The target is 2-oxoadipate dioxygenase/decarboxylase from Vibrionaceae.

Target sequence: MSNVEDLFEHLWQDYTERLCPSAIKVQKLLSQKSDKLMNDHIALRTFSGAKLGLNQLAKHFQALGYEQAGEYHFEVKKLYAHHYQHPDPNYPKVFISELCLPKCSDELNQIVESLVHDLPQQYTDNQAFLYQGRPWRITKEQYQTLAQESEYAAWVAAHGFGANHFTVSVNHLAGFMDVKQVNDFLVWHNFEMNQSGGDVKGSEEVGLQQSSTLADKVPVEFSDGELFIPGGFYEFAKRFAVEDSGELYQGFVTASADKIFESTNM

Starting nanobody, numbered sequentially along the chain: ELQLVESGGGLVQAGGSLTVSCAASGFTFSTYLMHWSRQAPGKERELVATILAVGLIFYADTVKGRFTISRDNAKNTLYLQMNSLKPEDTAMYYCARLFSMYSPRGYWGQGTQVTVSG

Modelled complex:
């Protein structure tokens, strides 16, 4: 098993155990129709800054041969992101976003600082932090206060590090021609799909169509008790050629990704 | 498949020392944060110590200066050296690979009993 495959296996294990247990059930169901499931991408989240910023996550993928292949700004949600691609096209893309803390309120910043203050500067030096969860204490009130301003902030504060979602490549999924057919199949098997902004985001014209399950409600241990809150979701993507070149669009669509951030629905 | 097996527990006099160990298998031990927790009779489990792969260590305030966590990645073994033991340290000691540092969810061993008399 390559070092890349080993990292994605650890990320998948954490994701299906802690963040999105329904994803393993969906994967098994789809495997009955397709011999091979390929991931289009995964999505990781963090807070901006020197200690935990986007580049502190990205360095571990870059050490494995990934290169930055896109840059994205989400002005309303105050997010900044890159996507990364590996020279081997069989490896998933990696979408890494961060909350731009300087653009957020003083109250949000005070909470986030209190969460991360005691974390050592070297915390992100070992790639294992990407799949070992939350390293800080947080109260229910802190979570709820963050969620009032930023669902993204609340998610990162409650769950720490791990994949928010994995995305199945519909282009490589036998038995399905588009994301709509995947949605119909999963609904028939009693899975809930995200309806925010419509059941399919994007279009053939923009080069990318996406859909997802509704985020799982998962248990999170706060310092003052347990809550079941939104975790991760499982996504499906089909890519299209957008020019007469015949080459599939490899990037992300800001409007679609914006709606996907909403699909983790608190 | 994934297994955590504690050993080395026993009866010891107050002020004494004891080392417990945990043999790990079924996962890539060297890359994970590992934990010791304990549960005294009638009480909830308490996180005792955590060790990161790069030598960063956390201890509960109740054991700082008395307990030492360590790991041997070549042997896939986690250790807890307990010195200056007190009757209050009497508990079942568990090795764990938790989903998150402060989560009770994850993979647990069956535990090893430590009893401090005196």
């Amino acid at each position: 098993m390559s070092n890349v495959e080993d990292l994605f296996e650890h990320l998948w294990q954490d994701y299906t155990e802690r963040l999105c247990p329904s994803a393993i059930k969906v994967q098994k169901l789809l495997s009955q129709k397709s011999d091979k499931l390929m991931n289009d991408h995964i999505a990781l989240r963090t807070f901006s800054g020197a200690k935990l910023g986007l580049n502190q996550l990205a360095k571990h993928f870059q050490a494995l041969g990934y290169e930055q292949a896109g840059e994205y700004h989400f002005e309303v949600k105050k997010l900044y992101a890159h996507h990364y691609q590996h020279p081997d096209p069989n490896y998933p893309k990696v979408f890494i976003s961060e909350l731009c803390l300087p653009k957020c309120s003083d109250e949000l910043n005070q909470i986030v600082e209190s969460l991360v203050h005691d974390l050592p500067q070297q915390y992100t030096d070992n790639q294992a932090f990407l799949y070992q969860g939350r390293p800080w204490r947080i109260t229910k009130e802190q979570y709820q206060t963050l969620a009032q301003e930023s669902e993204y902030a609340a998610w990162v504060a409650a769950h720490g590090f791990g994949a928010n979602h994995f995305t199945v490549s519909v282009n490589h999924l036998a038995g399905f021609m588009d994301v709509k057919q995947v949605n119909d199949f999963l609904v028939w098997h009693n899975f809930e799909m995200n309806q925010s902004g419509g059941d399919v985001k994007g279009s053939e014209e923009v080069g990318l169509q996406q859909s997802s399950t509704l985020a799982d409600k998962v248990p999170v241990e706060f310092s003052d008790g347990e809550l079941f809150i939104p975790g991760g979701f499982y996504e499906f993507a089909k890519r299209f050629a957008v020019e007469d070149s015949g080459e599939l669009y490899q990037g992300f669509v800001t409007a679609s990704a914006d709606k996907i951030f909403e699909s983790t629905n608190m | 498949e994934l297994q955590l097996v504690e050993s080395g527990g026993g009866l010891v006099q107050a002020g004494g020392s004891l080392t417990v160990s945990c043999a790990a298998s079924g996962f890539t031990f060297s890359t994970y944060l590992m934990h010791w927790s304990r549960q005294a009779p009638g009480k909830e489990r308490e996180l005792v110590a955590t060790i990161l792969a790069v030598g960063l260590i956390f201890y509960a305030d109740t054991v700082k200066g008395r307990f030492t966590i360590s790991r041997d990645n070549a042997k896939n073994t986690l250790y807890l050296q307990m010195n200056s033991l007190k009757p209050e340290d009497t508990a079942m000691y568990y090795c764990a690979r938790l989903f998150s540092m402060y989560s009770p969810r994850g993979y647990w061993g069956q535990g090893t009993q430590v009893t401090v008399s005196g």

All structures and binding effects here are computed rather than measured, so they may be mistaken.

What happens to predicted binding if we go with Y102F+P104N? In the binder's CDR3 loop, Tyr102 rests against the target's Pro135, Trp136 and Arg137, and Pro104 against the target's Glu221.

Result: It improves, and this mutant becomes the running best. Phe102 keeps target Trp136 and Arg137 but leaves Pro135, while Asn104 stays on Glu221. Binder Arg105 trades a salt bridge with target Glu226 for a hydrogen bond to the Pro219 backbone. This comparison alone cannot divide the credit between the mutations.

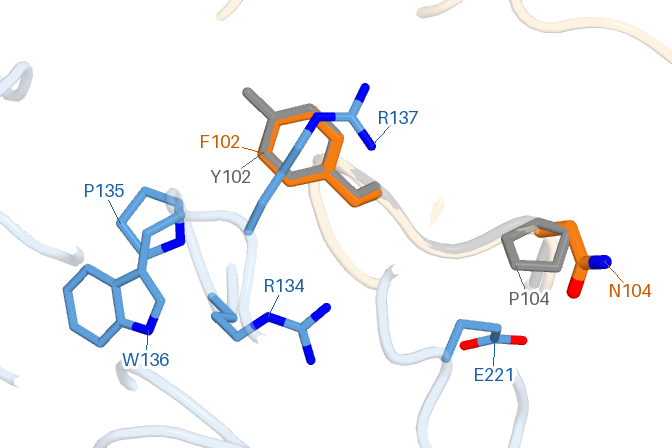
Y102F+P104N near target Pro135, Trp136, Arg137 and Glu221, with old side chains gray, new ones orange and target residues blue. In every panel, a dashed line is a polar contact in that particular model; the text counts only contacts that most of the models share.

Quick sanity check on S100G: predicted gain, loss, or wash? Ser100, in the binder's CDR3, lies against target Gly133.

Result: A large loss. The mutant cannot be placed on the target reliably, so there are no new contacts to read. Glycine may make the loop too flexible to hold its shape.

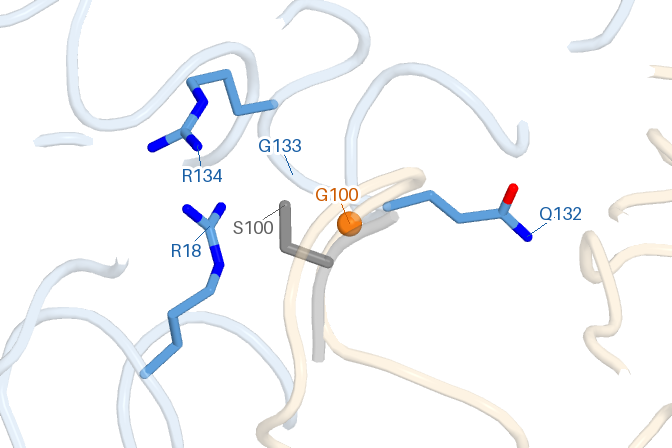
S100G beside target Arg18, Gln132, Gly133 and Arg134.

What is the impact of R105G on computed binding strength? The binder's Arg105, in CDR3, leans on target Pro219 and hydrogen-bonds to its backbone.

Result: Predicted binding strength decreases. The bound arrangement is uncertain, but glycine has no side chain to replace arginine's reach toward this target strand, which plausibly accounts for the drop.

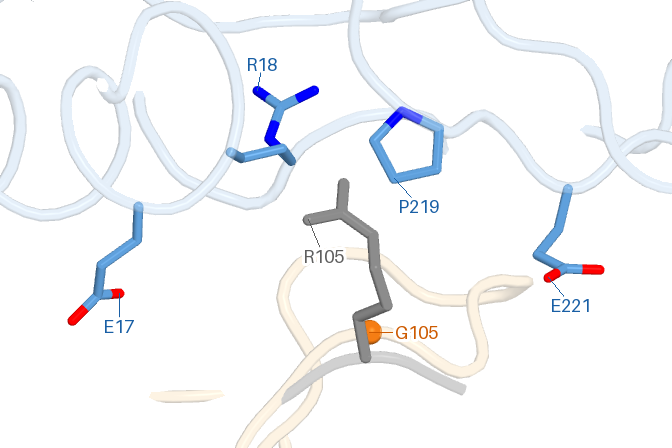
R105G with target Glu17, Arg18, Pro219 and Glu221.

What happens to modelled binding if we go with S100Y? This puts an aromatic ring where the binder's small Ser100 meets target Gly133.

Result: Binding is predicted to get weaker. Tyr100 touches target Arg18, Gly133 and Arg134 and hydrogen-bonds to the Glu221 backbone. More contacts do not ensure a better design: fitting the ring here may strain the loop or shield charged groups from water.

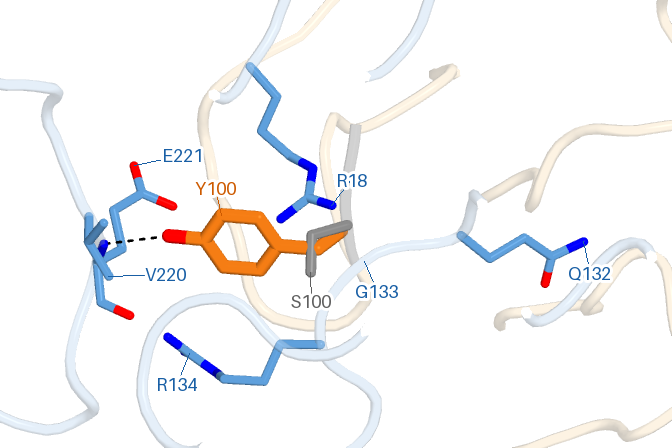
S100Y among target Arg18, Gly133, Arg134 and Glu221.

Quick check on Y32W: expected gain, loss, or wash? In the binder's CDR1, Tyr32 hydrogen-bonds to target His10 and sits against both His10 and Tyr131.

Result: A large gain, and Y32W joins the running best. Trp32 gives up the hydrogen bond but still touches target His10 and Tyr131, and it adds Gln13 and Asp14. Engaging more of this helix, around Gln13, is a likely benefit. In CDR2, binder Val54 picks up target Ala128, while binder Leu52 eases off target Tyr123.

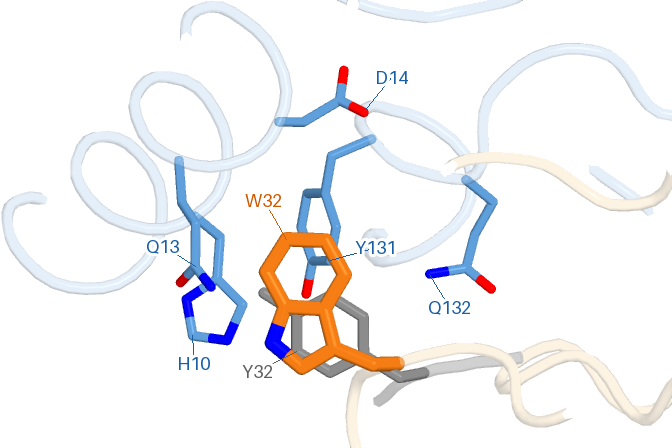
Y32W with target His10, Gln13, Asp14 and Tyr131.

How does N104P affect predicted binding strength? The binder's Asn104 touches target Glu221, and this mutation restores the starting proline.

Result: Computed binding strength decreases sharply, so Asn104 stays. Pro104 still touches target Glu221, while binder Arg105 switches from the target's Pro219 backbone back to Glu226. Proline's rigid ring may restrict CDR3 unfavorably. This single reversal suggests that Asn104 contributes to the gain from Y102F+P104N.

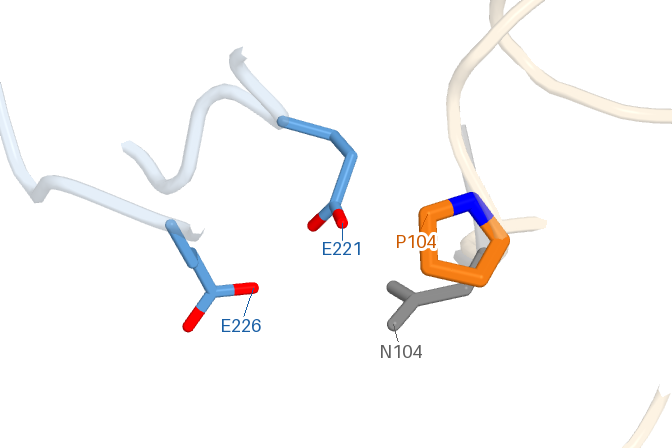
N104P near target Glu221 and Glu226.

What happens to predicted binding with T31N+F102G? Binder Thr31, in CDR1, hydrogen-bonds to target His10 and, through its backbone, to Gln132. Binder Phe102 lies on target Trp136 and Arg137.

Result: It gets much weaker, and no dependable model of the complex emerges. Removing the phenyl ring probably costs packing, and asparagine may disturb the CDR1 hydrogen bonds, but neither mutation can be singled out.

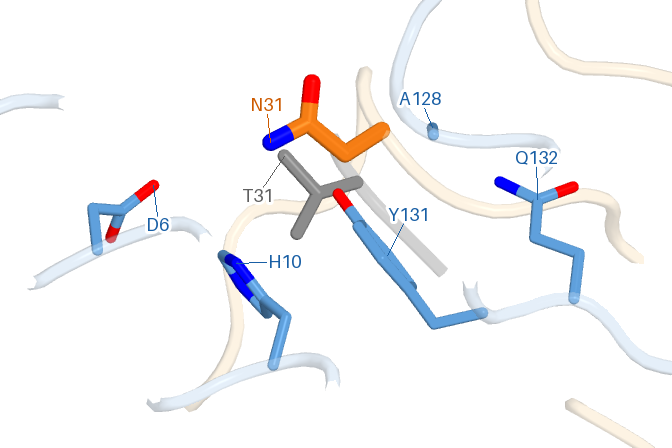
T31N with target His10, Tyr131 and Gln132.

Is F102H a predicted gain, loss, or wash? It exchanges the binder's phenyl ring, which contacts target Trp136 and Arg137, for an imidazole.

Result: Loss. His102 touches the same two target residues, and binder Ser103 even adds a hydrogen bond to target Glu221, so the contacts do not explain the drop. A smaller, more polar ring may be a poorer partner for tryptophan's face and arginine's flat, charged tip.

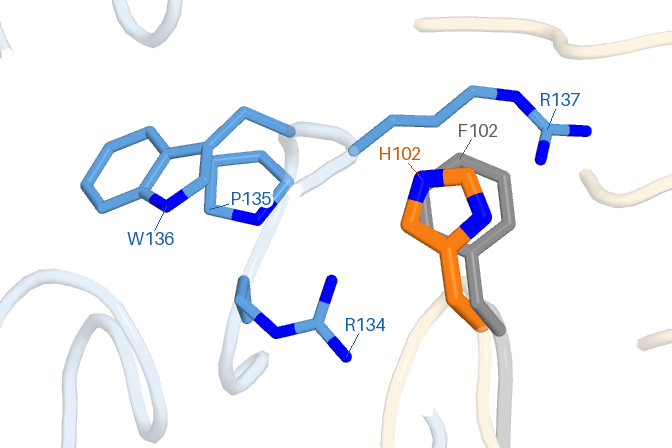
F102H beside target Arg134, Pro135, Trp136 and Arg137.

What impact does L52N have on modelled binding strength? Leu52, in the binder's CDR2, only grazes target Tyr123 and Gln132.

Result: Predicted binding strength increases greatly, and L52N is carried forward. Asn52 hydrogen-bonds to target Tyr123 and settles against Gln132. An amide probably suits these polar side chains better than a loosely fitted leucine does. Contacts shift elsewhere too: binder Leu56 takes over from binder Met101 on target Pro135, binder Arg105 regains its salt bridge with target Glu226, and binder Ser100 loses a hydrogen bond to the target's Arg134 backbone.

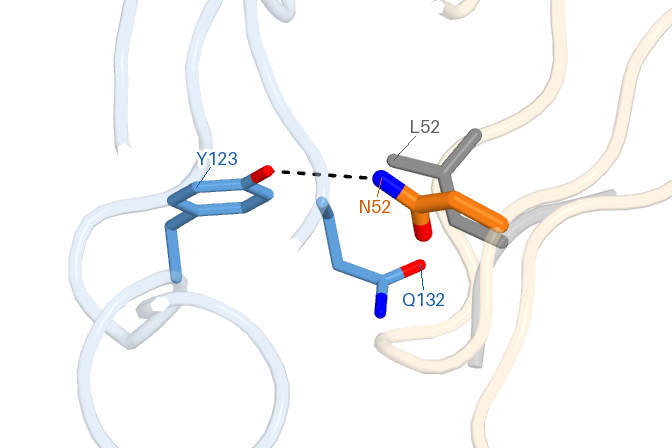
L52N with target Tyr123 and Gln132.

What happens to computed binding if we go with R97L+S100L? In the binder's CDR3, Arg97 forms a salt bridge with target Glu17, and Ser100 now just brushes target Arg18 and Arg134.

Result: Binding is expected to get far weaker, and the mutant's position on the target is unresolved. Leu97 cannot pair with a negative charge, and Leu100 may crowd its site. Either or both could be responsible.

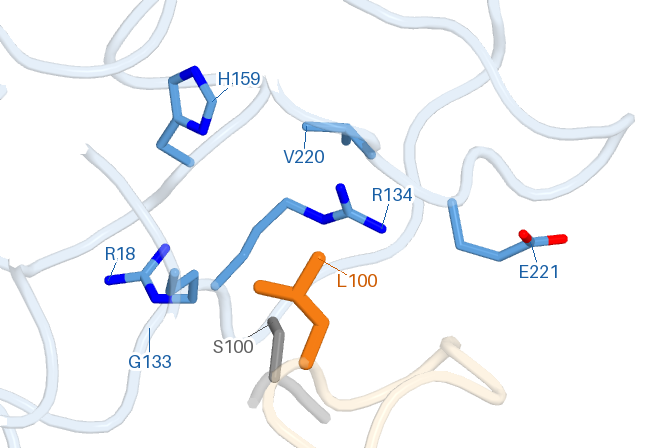
S100L among target Arg18, Gly133, Arg134, His159 and Glu221.

Quick sanity check on S103I: modelled gain, loss, or wash? The binder's Ser103, in CDR3, makes only faint contact with target Glu221.

Result: Loss. Ile103 merely skims target Pro219 and Glu221. Binder Ser100 recovers its hydrogen bond to the target's Arg134 backbone, but binder Leu33 leaves target Gln132. A greasy side chain near a carboxylate, with little to bury itself against, may cost more than it returns.

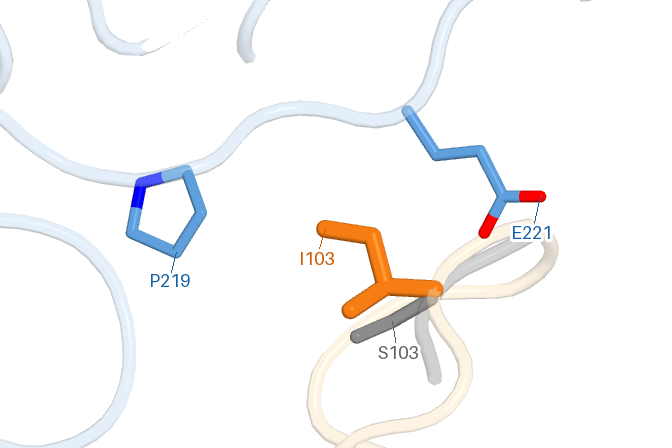
S103I near target Pro219 and Glu221.

What is the impact of W32N on predicted binding strength? The binder's Trp32 spans target His10, Gln13, Asp14 and Tyr131.

Result: Modelled binding strength is roughly unaffected, and the running best keeps Trp32. Asn32 replaces the broad packing with a hydrogen bond to target Gln13. Binder Thr28 comes to touch target His10, while binder Thr31 and Tyr107 lose hydrogen bonds to target His10 and Glu17, respectively. Bulk therefore seems dispensable here. Tryptophan and asparagine both reach Gln13, unlike the starting tyrosine, and that may be what matters.

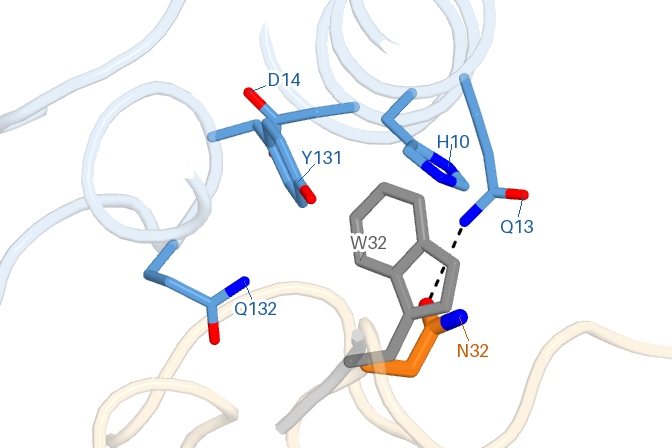
W32N with target His10, Gln13, Asp14 and Tyr131.

What happens to expected binding with Y59T+R105L? Binder Tyr59, in CDR2, hardly reaches target Arg137. Binder Arg105 rests on target Pro219 and pairs with Glu226.

Result: It gets weaker. Thr59 has no consistent target contact, and Leu105 keeps target Pro219 but cannot form the salt bridge. Losing arginine's polar tip is a plausible cause, in line with R105G, although Y59T may contribute.

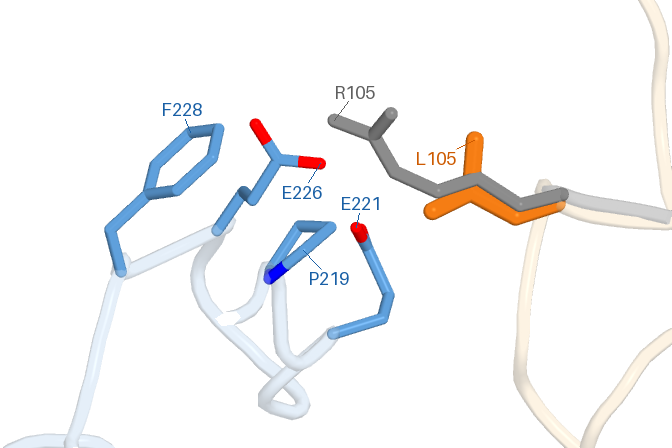
R105L beside target Pro219, Glu221, Glu226 and Phe228.

Quick check on F99W+S100L: predicted gain, loss, or wash? In CDR3, binder Phe99 lies across target Glu17 and Arg18, while binder Ser100 lightly touches target Arg18 and Arg134.

Result: A large loss. Trp99 keeps the same partners, and Leu100 presses on target Arg18, Gly133 and Arg134. Meanwhile, binder Trp32 loses target His10, Asp14 and Tyr131, suggesting that added bulk in CDR3 shifts CDR1 out of place. Both mutants containing S100L fare badly, but neither isolates it.

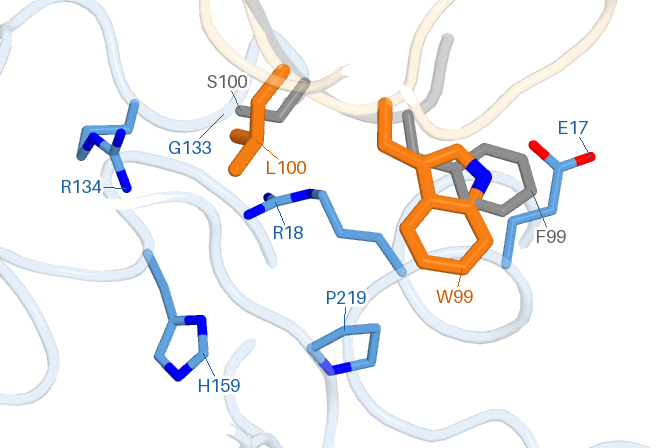
F99W+S100L with target Glu17, Arg18, Gly133 and Arg134.

How does A53Q affect computed binding strength? The binder's Ala53, in CDR2, makes a backbone hydrogen bond to target Gln132.

Result: Predicted binding strength decreases steeply. Gln53 touches target Ala128, but the backbone bond is gone, as is the hydrogen bond from binder Asn52 to target Tyr123. Binder Leu33 and Val54 also lose target Gln132 and Phe129, respectively. The longer side chain probably pushes CDR2 out of its close fit.

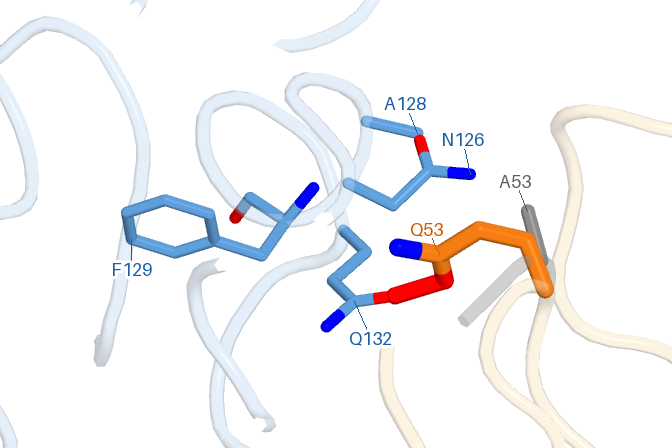
A53Q near target Asn126, Ala128, Phe129 and Gln132.

The best design overall carries Y32W+L52N+Y102F+P104N and is predicted to bind far better than the starting nanobody.

Final sequence: ELQLVESGGGLVQAGGSLTVSCAASGFTFSTWLMHWSRQAPGKERELVATINAVGLIFYADTVKGRFTISRDNAKNTLYLQMNSLKPEDTAMYYCARLFSMFSNRGYWGQGTQVTVSG

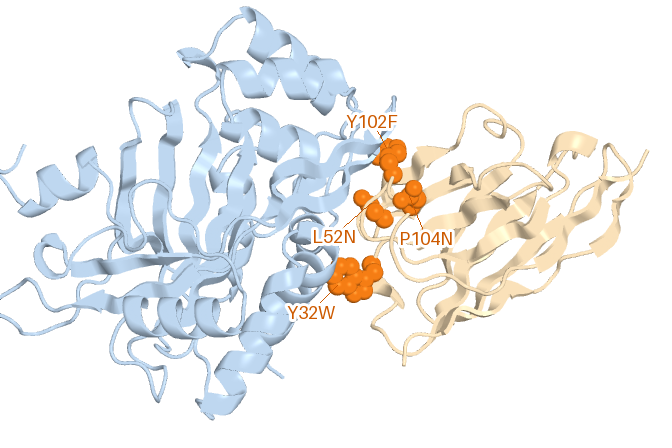
The final complex, with the target pale blue, the binder pale orange and the side chains that differ from the start as orange spheres.

The predictions favor a binder that engages this target with all three CDR loops. In CDR1, Thr31 hydrogen-bonds to target His10 and Gln132, and position 32 does best when it reaches target Gln13, through either tryptophan's packing or asparagine's hydrogen bond. In CDR2, the preference is for a polar Asn52 facing target Tyr123, beside a small Ala53 whose backbone can reach target Gln132. The binder's Val54, Leu56 and Phe58 add nonpolar packing nearby.

In CDR3, the favored design meets target Glu17 with the positive Arg97 and the aromatic Phe99 and Tyr107, although none of these is tested alone. The predictions also favor a small serine at binder position 100, a nonpolar ring at 102 against target Trp136 and Arg137, serine at 103 and asparagine at 104 near target Glu221, and arginine at 105 within reach of target Pro219 and Glu226.

They argue against glycine at binder positions 100 and 105, extra bulk at 53 and 100, histidine at 102, isoleucine at 103 and proline at 104.